# Mutating a minibinder against UPF0250 protein NOR51B_2089

The target was UPF0250 protein NOR51B_2089 from Gammaproteobacteria.

Target sequence: MSPQDPPKIEFPCPYPIKVVGRAGEALEVAIIEIFTRHADDFDQSLMQVRASRAGTFVSITIVIEATGSDQLSALHEDLMATGLVSMVI

Starting binder sequence: NNLNKKKRIVTFDLEPKIDKYGYPYYEVTAKSKKLHDLIVEILEVLQDPDTKVDYEVEKLGEDEFLIKFYIYMFNYGYVPIPQPLRIEYEQ

In silico complex, binder last:
């Protein structure tokens, strides 16, 4: 490990995933389905939803106990593949 | 006329750049006012107690805007996120 490398995330850890997409029921349904498959501790009642000022987009924040980078990559791929998501961070 | 109902997806794939202090940030060029407004709306909806977005906009021409931004997610780090970022929009 190089001291010049950026800090690494140590797993498992609480990890907030933020998903931005067009406002609508389809986005929330897709997120619930995807997170249920990938995160044993997912609790849909804890999703935090914020709408943009103009109402075009929502940001949905889901905190999971992340188990590793493979899980986060799989979540990212499935979320983007819906065609409903503008950004995942 | 309903003959060509294809989705049109605009995709930005952004590699982080490093500022003079060593912090990662992103740049995206919007080639219309409409796209600029869309990108800013996305950046602003990210803001919450756990996420900060700092951005600035430079007008490069009549319909050309350079948007520079940092994304901080405070509860798992004290530096801006360093990963490649994708932004997608269906027209």
């Amino acid at each position: 490990m190089s001291p010049q490398d950026p800090p690494k995330i140590e797993f498992p850890c609480p990890y907030p995933i933020k998903v931005v997409g067009r406002a609508g029921e389809a986005l929330e349904v897709a997120i619930i389905e995807i997170f249920t498959r990938h995160a044993d501790d997912f609790d849909q009642s804890l999703m935090q939803v914020r709408a943009s000022r103009a109402g075009t987009f929502v940001s949905i924040t889901i905190v999971i106990e992340a188990t590793g980078s493979d899980q986060l990559s799989a979540l990212h791929e499935d979320l983007m593949a819906t065609g409903l998501v503008s950004m995942v961070i | 006329n309903n003959l060509n109902k294809k989705k049109r997806i605009v995709t930005f794939d952004l590699e982080p750049k490093i500022d003079k202090y060593g912090y990662p940030y992103y740049e995206v060029t919007a080639k219309s006012k409409k796209l600029h407004d869309l990108i800013v709306e996305i950046l602003e909806v990210l803001q919450d107690p756990d996420t900060k977005v700092d951005y600035e906009v430079e007008k490069l021409g009549e319909d050309e805007f350079l948007i520079k931004f940092y994304i901080y997610m405070f509860n798992y780090g004290y530096v801006p996120i360093p990963q490649p970022l994708r932004i997608e929009y269906e027209q």

Every structure and binding outcome here was computed, and none was measured.

## The loop after the helix and the strand near target Y15

The binder mutation Q47N left predicted affinity about level with the starting design, which remained the running best. Both residues hydrogen-bonded to target R50 through their backbone, a contact that should care little about side-chain length.

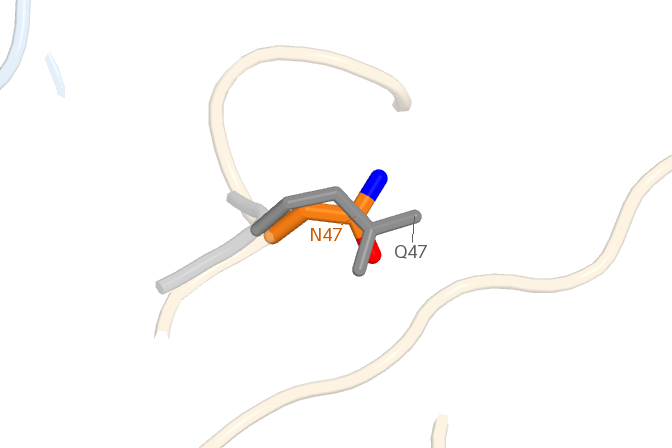
Q47N, with the old side chain in gray and the new one in orange; target residues, blue in the close-ups, are too distant to appear here. In every panel, a dashed line is a polar contact in that particular model; the discussion ignores those that don't recur across predictions.

With Y76R, predicted affinity rose, and this variant became the running best. The tyrosine, on a binder strand, had only grazed target Y15. Arginine lay against target Y15 and P16 and hydrogen-bonded to Y15 and to the backbone of target P16 and I89. A long, flexible side chain probably fitted here better than a rigid ring.

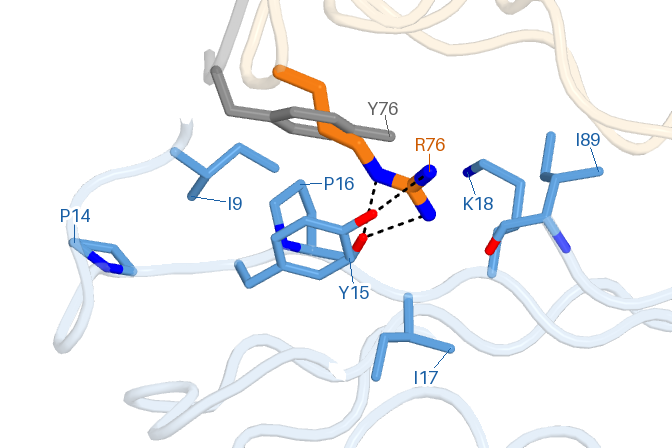
Y76R among target Y15, P16 and I89.

## The helix and its neighboring strands

V45Y+D48S+I71V+R86Y sent predicted affinity down sharply. Binder V45, on the helix, had nestled against target V20, A51, S52, V58 and S59; tyrosine lost V20 and reached toward target R50. Serine 48 replaced a salt bridge to target K18 with a hydrogen bond, although binder D50 picked up that lysine. Valine 71 scarcely reached target I89, and tyrosine 86 traded target M80 for backbone pairing with target S86. Crowding at position 45 was a plausible cause, but was not isolated.

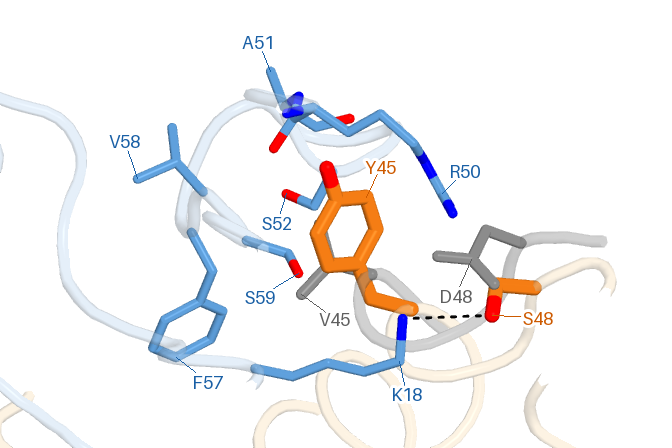
V45Y and D48S beside target K18, R50, A51, S52 and S59.

Predicted affinity fell with L38M+E41D+Q47G+I87L. Binder E41, also on the helix, had hydrogen-bonded to target S52 and T56, whereas the shorter aspartate kept S52 but lost T56. Methionine 38 only brushed target F57, where leucine had rested firmly. Glycine 47 made the backbone bond to target R50, and leucine 87 still met target M87, so the helix mutations were the likelier culprits.

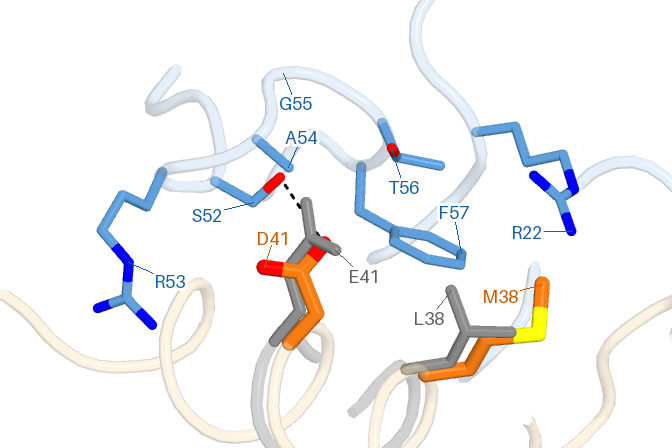
E41D and L38M near target R22, S52, T56 and F57.

I81L made little difference to predicted affinity. This binder loop position lost its contact with target I89, while binder P82 moved against I89 and binder V79 against target Y15. The neighbors may have made up the loss.

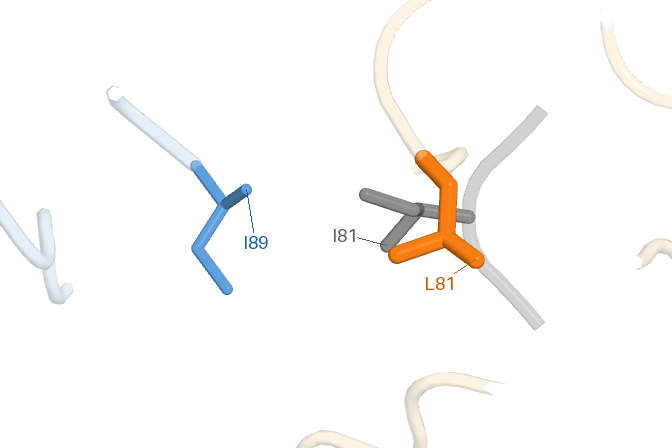
I81L next to target I89.

T51D lowered predicted affinity. The threonine, on a binder strand, had rested against target K18, and aspartate formed a salt bridge with it. The new contact did not explain the fall. Binder D48 already paired with that lysine, so another carboxylate may have added more repulsion and desolvation cost than attraction.

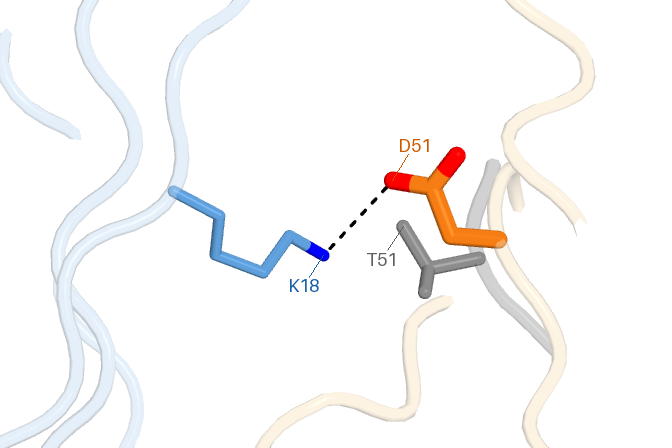
T51D next to target K18.

## The strands facing target Y15 and S86

For R76V+I81V+R86S+E88W, predicted affinity dropped. Valine 76 kept only target P16 from the arginine's contacts, though binder Y78 came to touch target I9 and Y15. Valine 81 left target I89 and just reached target V88. Binder positions 86 and 88 both lost target M80; backbone pairing with target S86 passed from 88 to 86, and the backbone of 88 bonded to target R22. Shortening residue 76 may have contributed, but its share could not be separated.

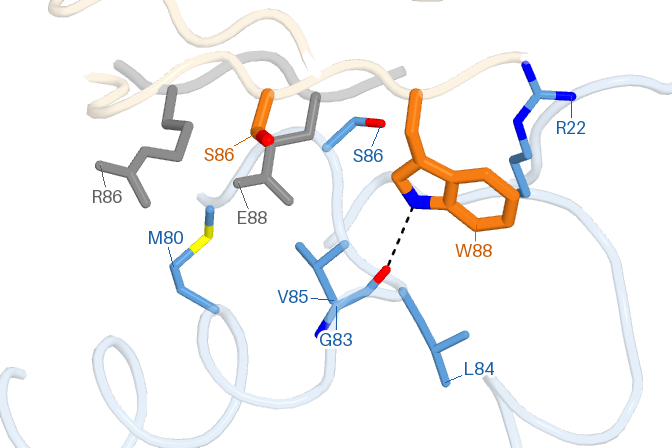
E88W and R86S near target R22, M80 and S86, with the old binder laid onto the new pose.

Predicted affinity held roughly steady under T51S+N75Q+R86Y+E88K. Serine 51 had only a faint contact with target K18, and glutamine 75 stayed on target P16. Again binder position 86 took over the pairing with target S86, while position 88 turned to target R22. Binder F69 and Q83 gained contact with target M87. The terminal strand seemed able to shift and accept different side chains, as suits a contact made through the backbone.

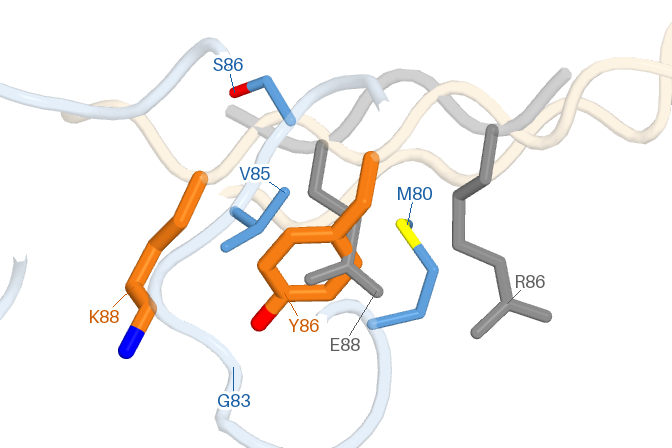
R86Y and E88K near target M80, G83 and S86, with the old binder laid onto the new pose.

## The helix against the target's loop and sheet

E41N alone brought a large fall in predicted affinity. Asparagine still touched target F57 but lost the glutamate's hydrogen bonds to target S52 and T56, including the one to the T56 backbone. The target loop appeared to need both the reach of glutamate and a carboxylate able to accept bonds from hydroxyl and backbone groups.

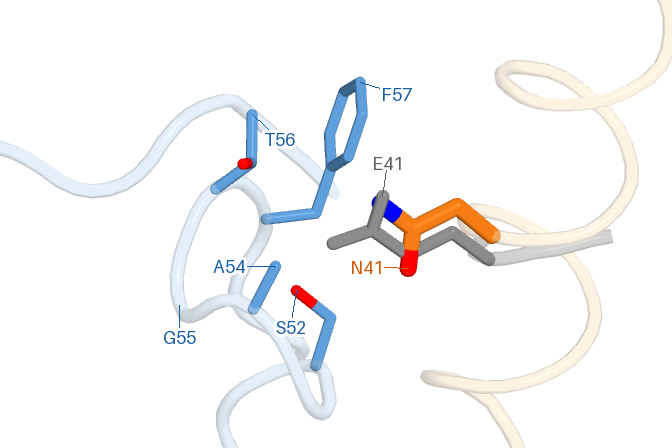
E41N beside target S52, T56 and F57.

Y26F+K34I+L46M+Q83I raised predicted affinity and was carried forward, along with Y76R, as the running best. Binder positions 26 and 34 had no lasting target contact before or after. Methionine 46 kept the leucine's contacts with target K18, V20, M87 and I89. Glutamine 83 had only skimmed target I89, whereas isoleucine settled on both M87 and I89; binder R86, meanwhile, left target M80. Better coverage of the nonpolar patch was a reasonable explanation, though no mutation here was tested alone.

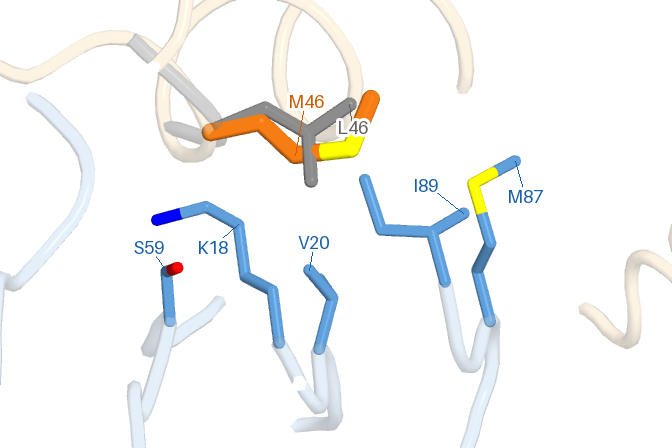
L46M among target K18, V20, M87 and I89.

Predicted affinity plunged with L38Y+V45Y+I71N+R86E. No reliable bound structure emerged, so the new contacts could not be read. Previously, binder L38 had lain on target F57, V45 near target V20 and S59, I71 on target I89, and R86 along target G83 and S86. A bulky ring at 45 and a polar group at 71 could each have disturbed close nonpolar packing.

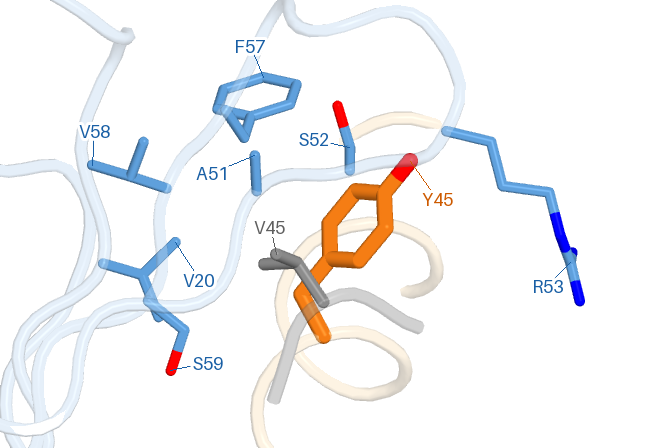
V45Y with target V20, A51, S52, F57 and S59.

## Around the rim of the interface

After R76M, predicted affinity was essentially unchanged, and arginine stayed in the running best. Methionine remained against target Y15 but gave up the hydrogen bonds and target P16, which binder N75 now touched. This suggested that a long, flexible chain against Y15 mattered more than the arginine's charge or polar bonds.

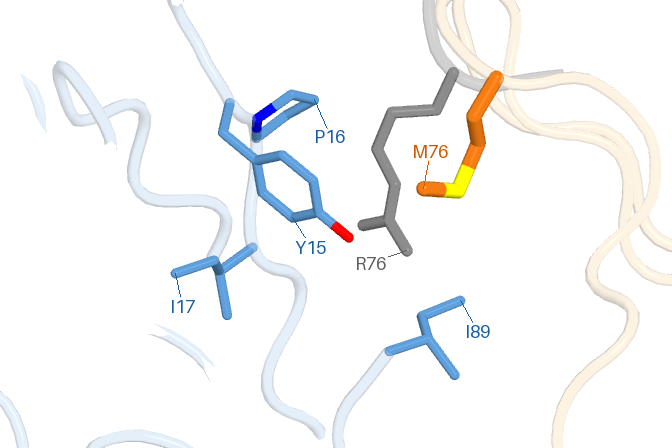
R76M beside target Y15, P16 and I89.

L38I+E41N+D48N+L85I reduced predicted affinity. The isoleucines at 38 and 85 preserved contact with target F57 and M87, respectively. Asparagine 41 again lost the bonds to target S52 and T56, and neutral asparagine 48 lost the salt bridge to target K18. E41N could have accounted for the decline, although the contacts did not show why it was smaller than with E41N alone.

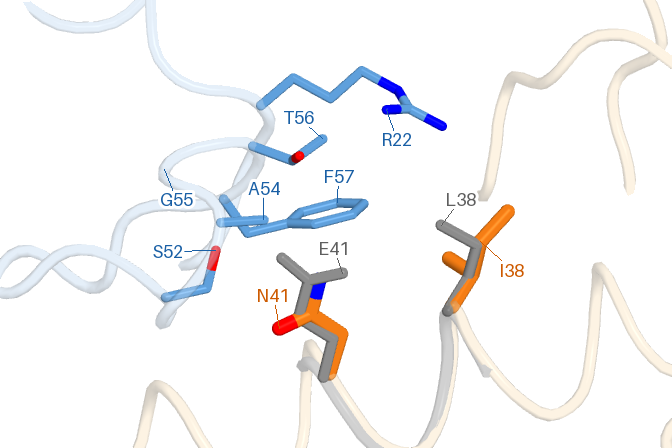
E41N and L38I near target S52, T56 and F57.

A steep fall in predicted affinity followed I71Q+P84Y+L85Y+E88D. Each binder position kept its target partner: 71 with I89, 84 with M80, 85 with M87, and 88 with R22. The contacts therefore left the result unexplained. Polar glutamine against a hydrocarbon side chain, or rings too large for their places, might have been responsible.

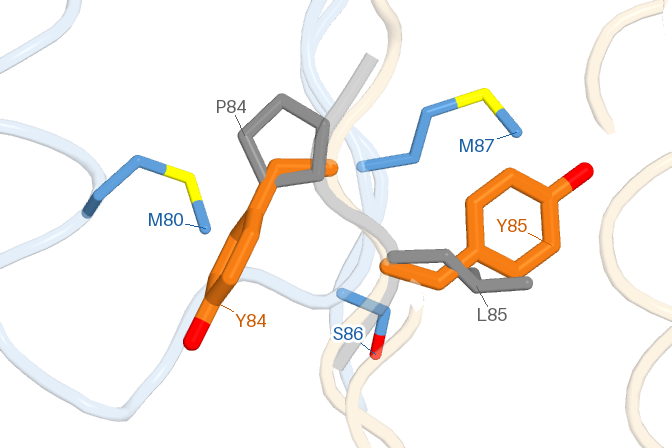
P84Y and L85Y beside target M80, S86 and M87.

L38Y produced no clear change in predicted affinity and was not kept. Tyrosine retained the leucine's contact with target F57, touched target T56 and hydrogen-bonded to target R22. This helix position evidently had room for a ring, so L38Y by itself was unlikely to explain the earlier collapse of the variant containing it.

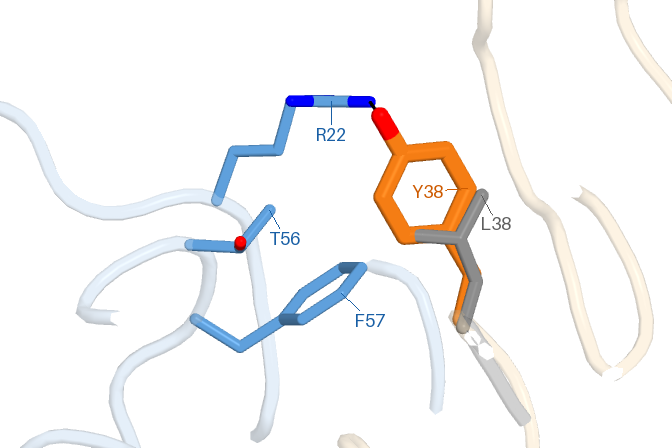
L38Y among target R22, T56 and F57.

## Polar positions on the helix, loop and terminal strand

E41S+D48N+R86M+E88R cut predicted affinity severely. Serine 41 lost the bonds to target S52 and T56, and asparagine 48 barely reached target K18 and R50. Methionine 86 and arginine 88 maintained their backbone bonds to target S86 and R22, respectively. The missing carboxylates at 41 and 48 were thus the more probable cause.

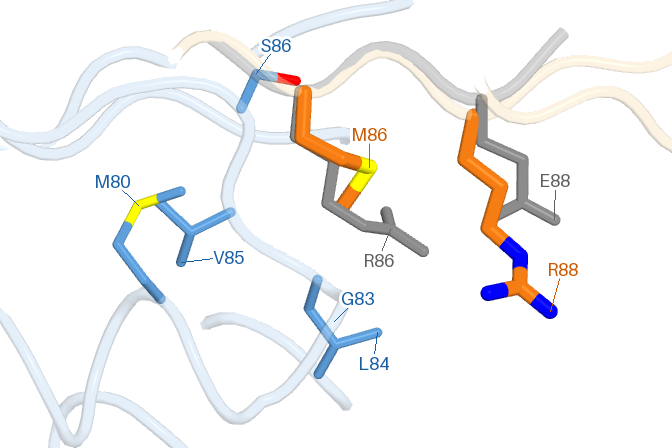
R86M and E88R near target M80, G83 and S86.

Predicted affinity also fell a long way with E41R+M46L+D48E+E88I. Arginine 41 bonded to target T56 but not S52. Leucine 46 lost target M87 and the backbone bond to target K18. Glutamate 48 formed its salt bridge with target R50, leaving K18 to binder D50, while isoleucine 88 kept the backbone bond to target R22. Length alone apparently could not replace glutamate at 41, though the other mutations may have added to the loss.

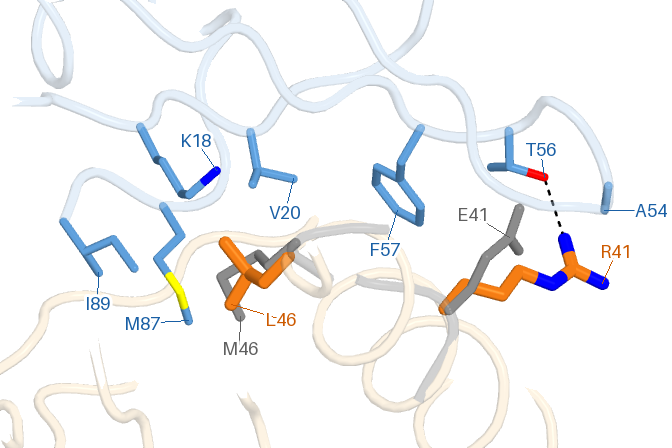
M46L and E41R with target K18, V20, T56, F57 and M87.

Q47R left predicted affinity about where it was. The backbone bond to target R50 faded to a glancing contact, suggesting that this binder loop position contributed little.

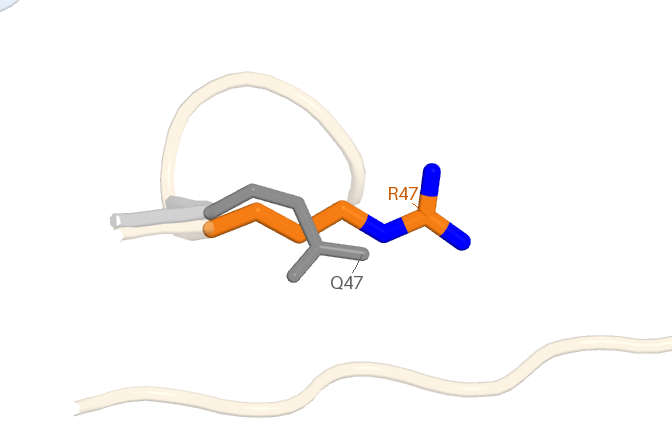
Q47R, with no target residue near enough to be drawn.

With E88Q, predicted affinity again hardly moved. Glutamine made the same backbone bond to target R22 as glutamate, so the negative charge appeared dispensable.

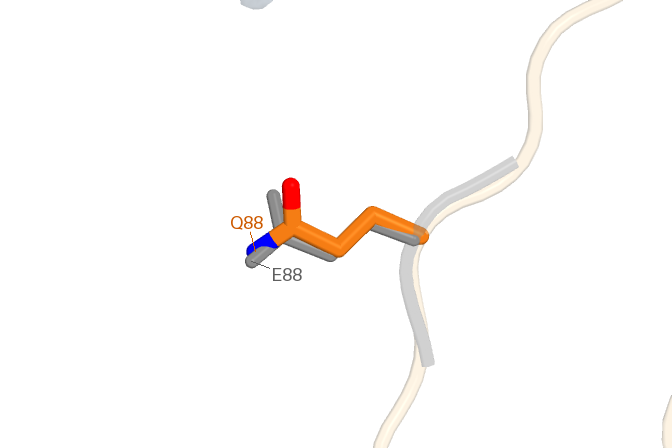
E88Q, with no target residue close enough to appear.

## What this target wants from a binder

The best design overall carried Y26F+K34I+L46M+Y76R+Q83I. Its predicted affinity was above that of the start, and its interface was modelled with confidence.

Final binder sequence: NNLNKKKRIVTFDLEPKIDKYGYPYFEVTAKSKILHDLIVEILEVMQDPDTKVDYEVEKLGEDEFLIKFYIYMFNRGYVPIPIPLRIEYEQ

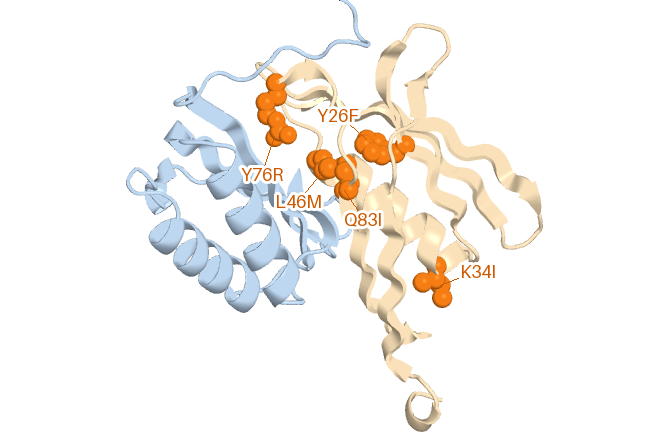
The whole final complex, with the target in pale blue, the binder in pale orange and the side chains that differ from the start as orange spheres.

The predictions favored glutamate at binder position 41, reaching target S52 and T56; every variant that replaced it lost predicted affinity. They also favored a long, flexible residue at 76 against target Y15, with arginine and methionine performing alike.

The modelled nonpolar core placed binder L38, I42 and V45 over target V20 and F57, and binder M46, I71, M73, I83 and L85 around target M87 and I89. A compact residue at 45, isoleucine at 71 and aspartate at 48, paired with target K18, all looked worth keeping, although they were only ever changed in combinations. Binder positions 47, 86 and 88 bonded largely through the backbone and tolerated other side chains, and 38 accepted tyrosine.

The predictions argued against replacing E41 or adding aspartate at 51 and, less certainly, against a ring at 45 or a polar residue at 71. An added hydrogen bond or salt bridge was not by itself enough to raise predicted affinity.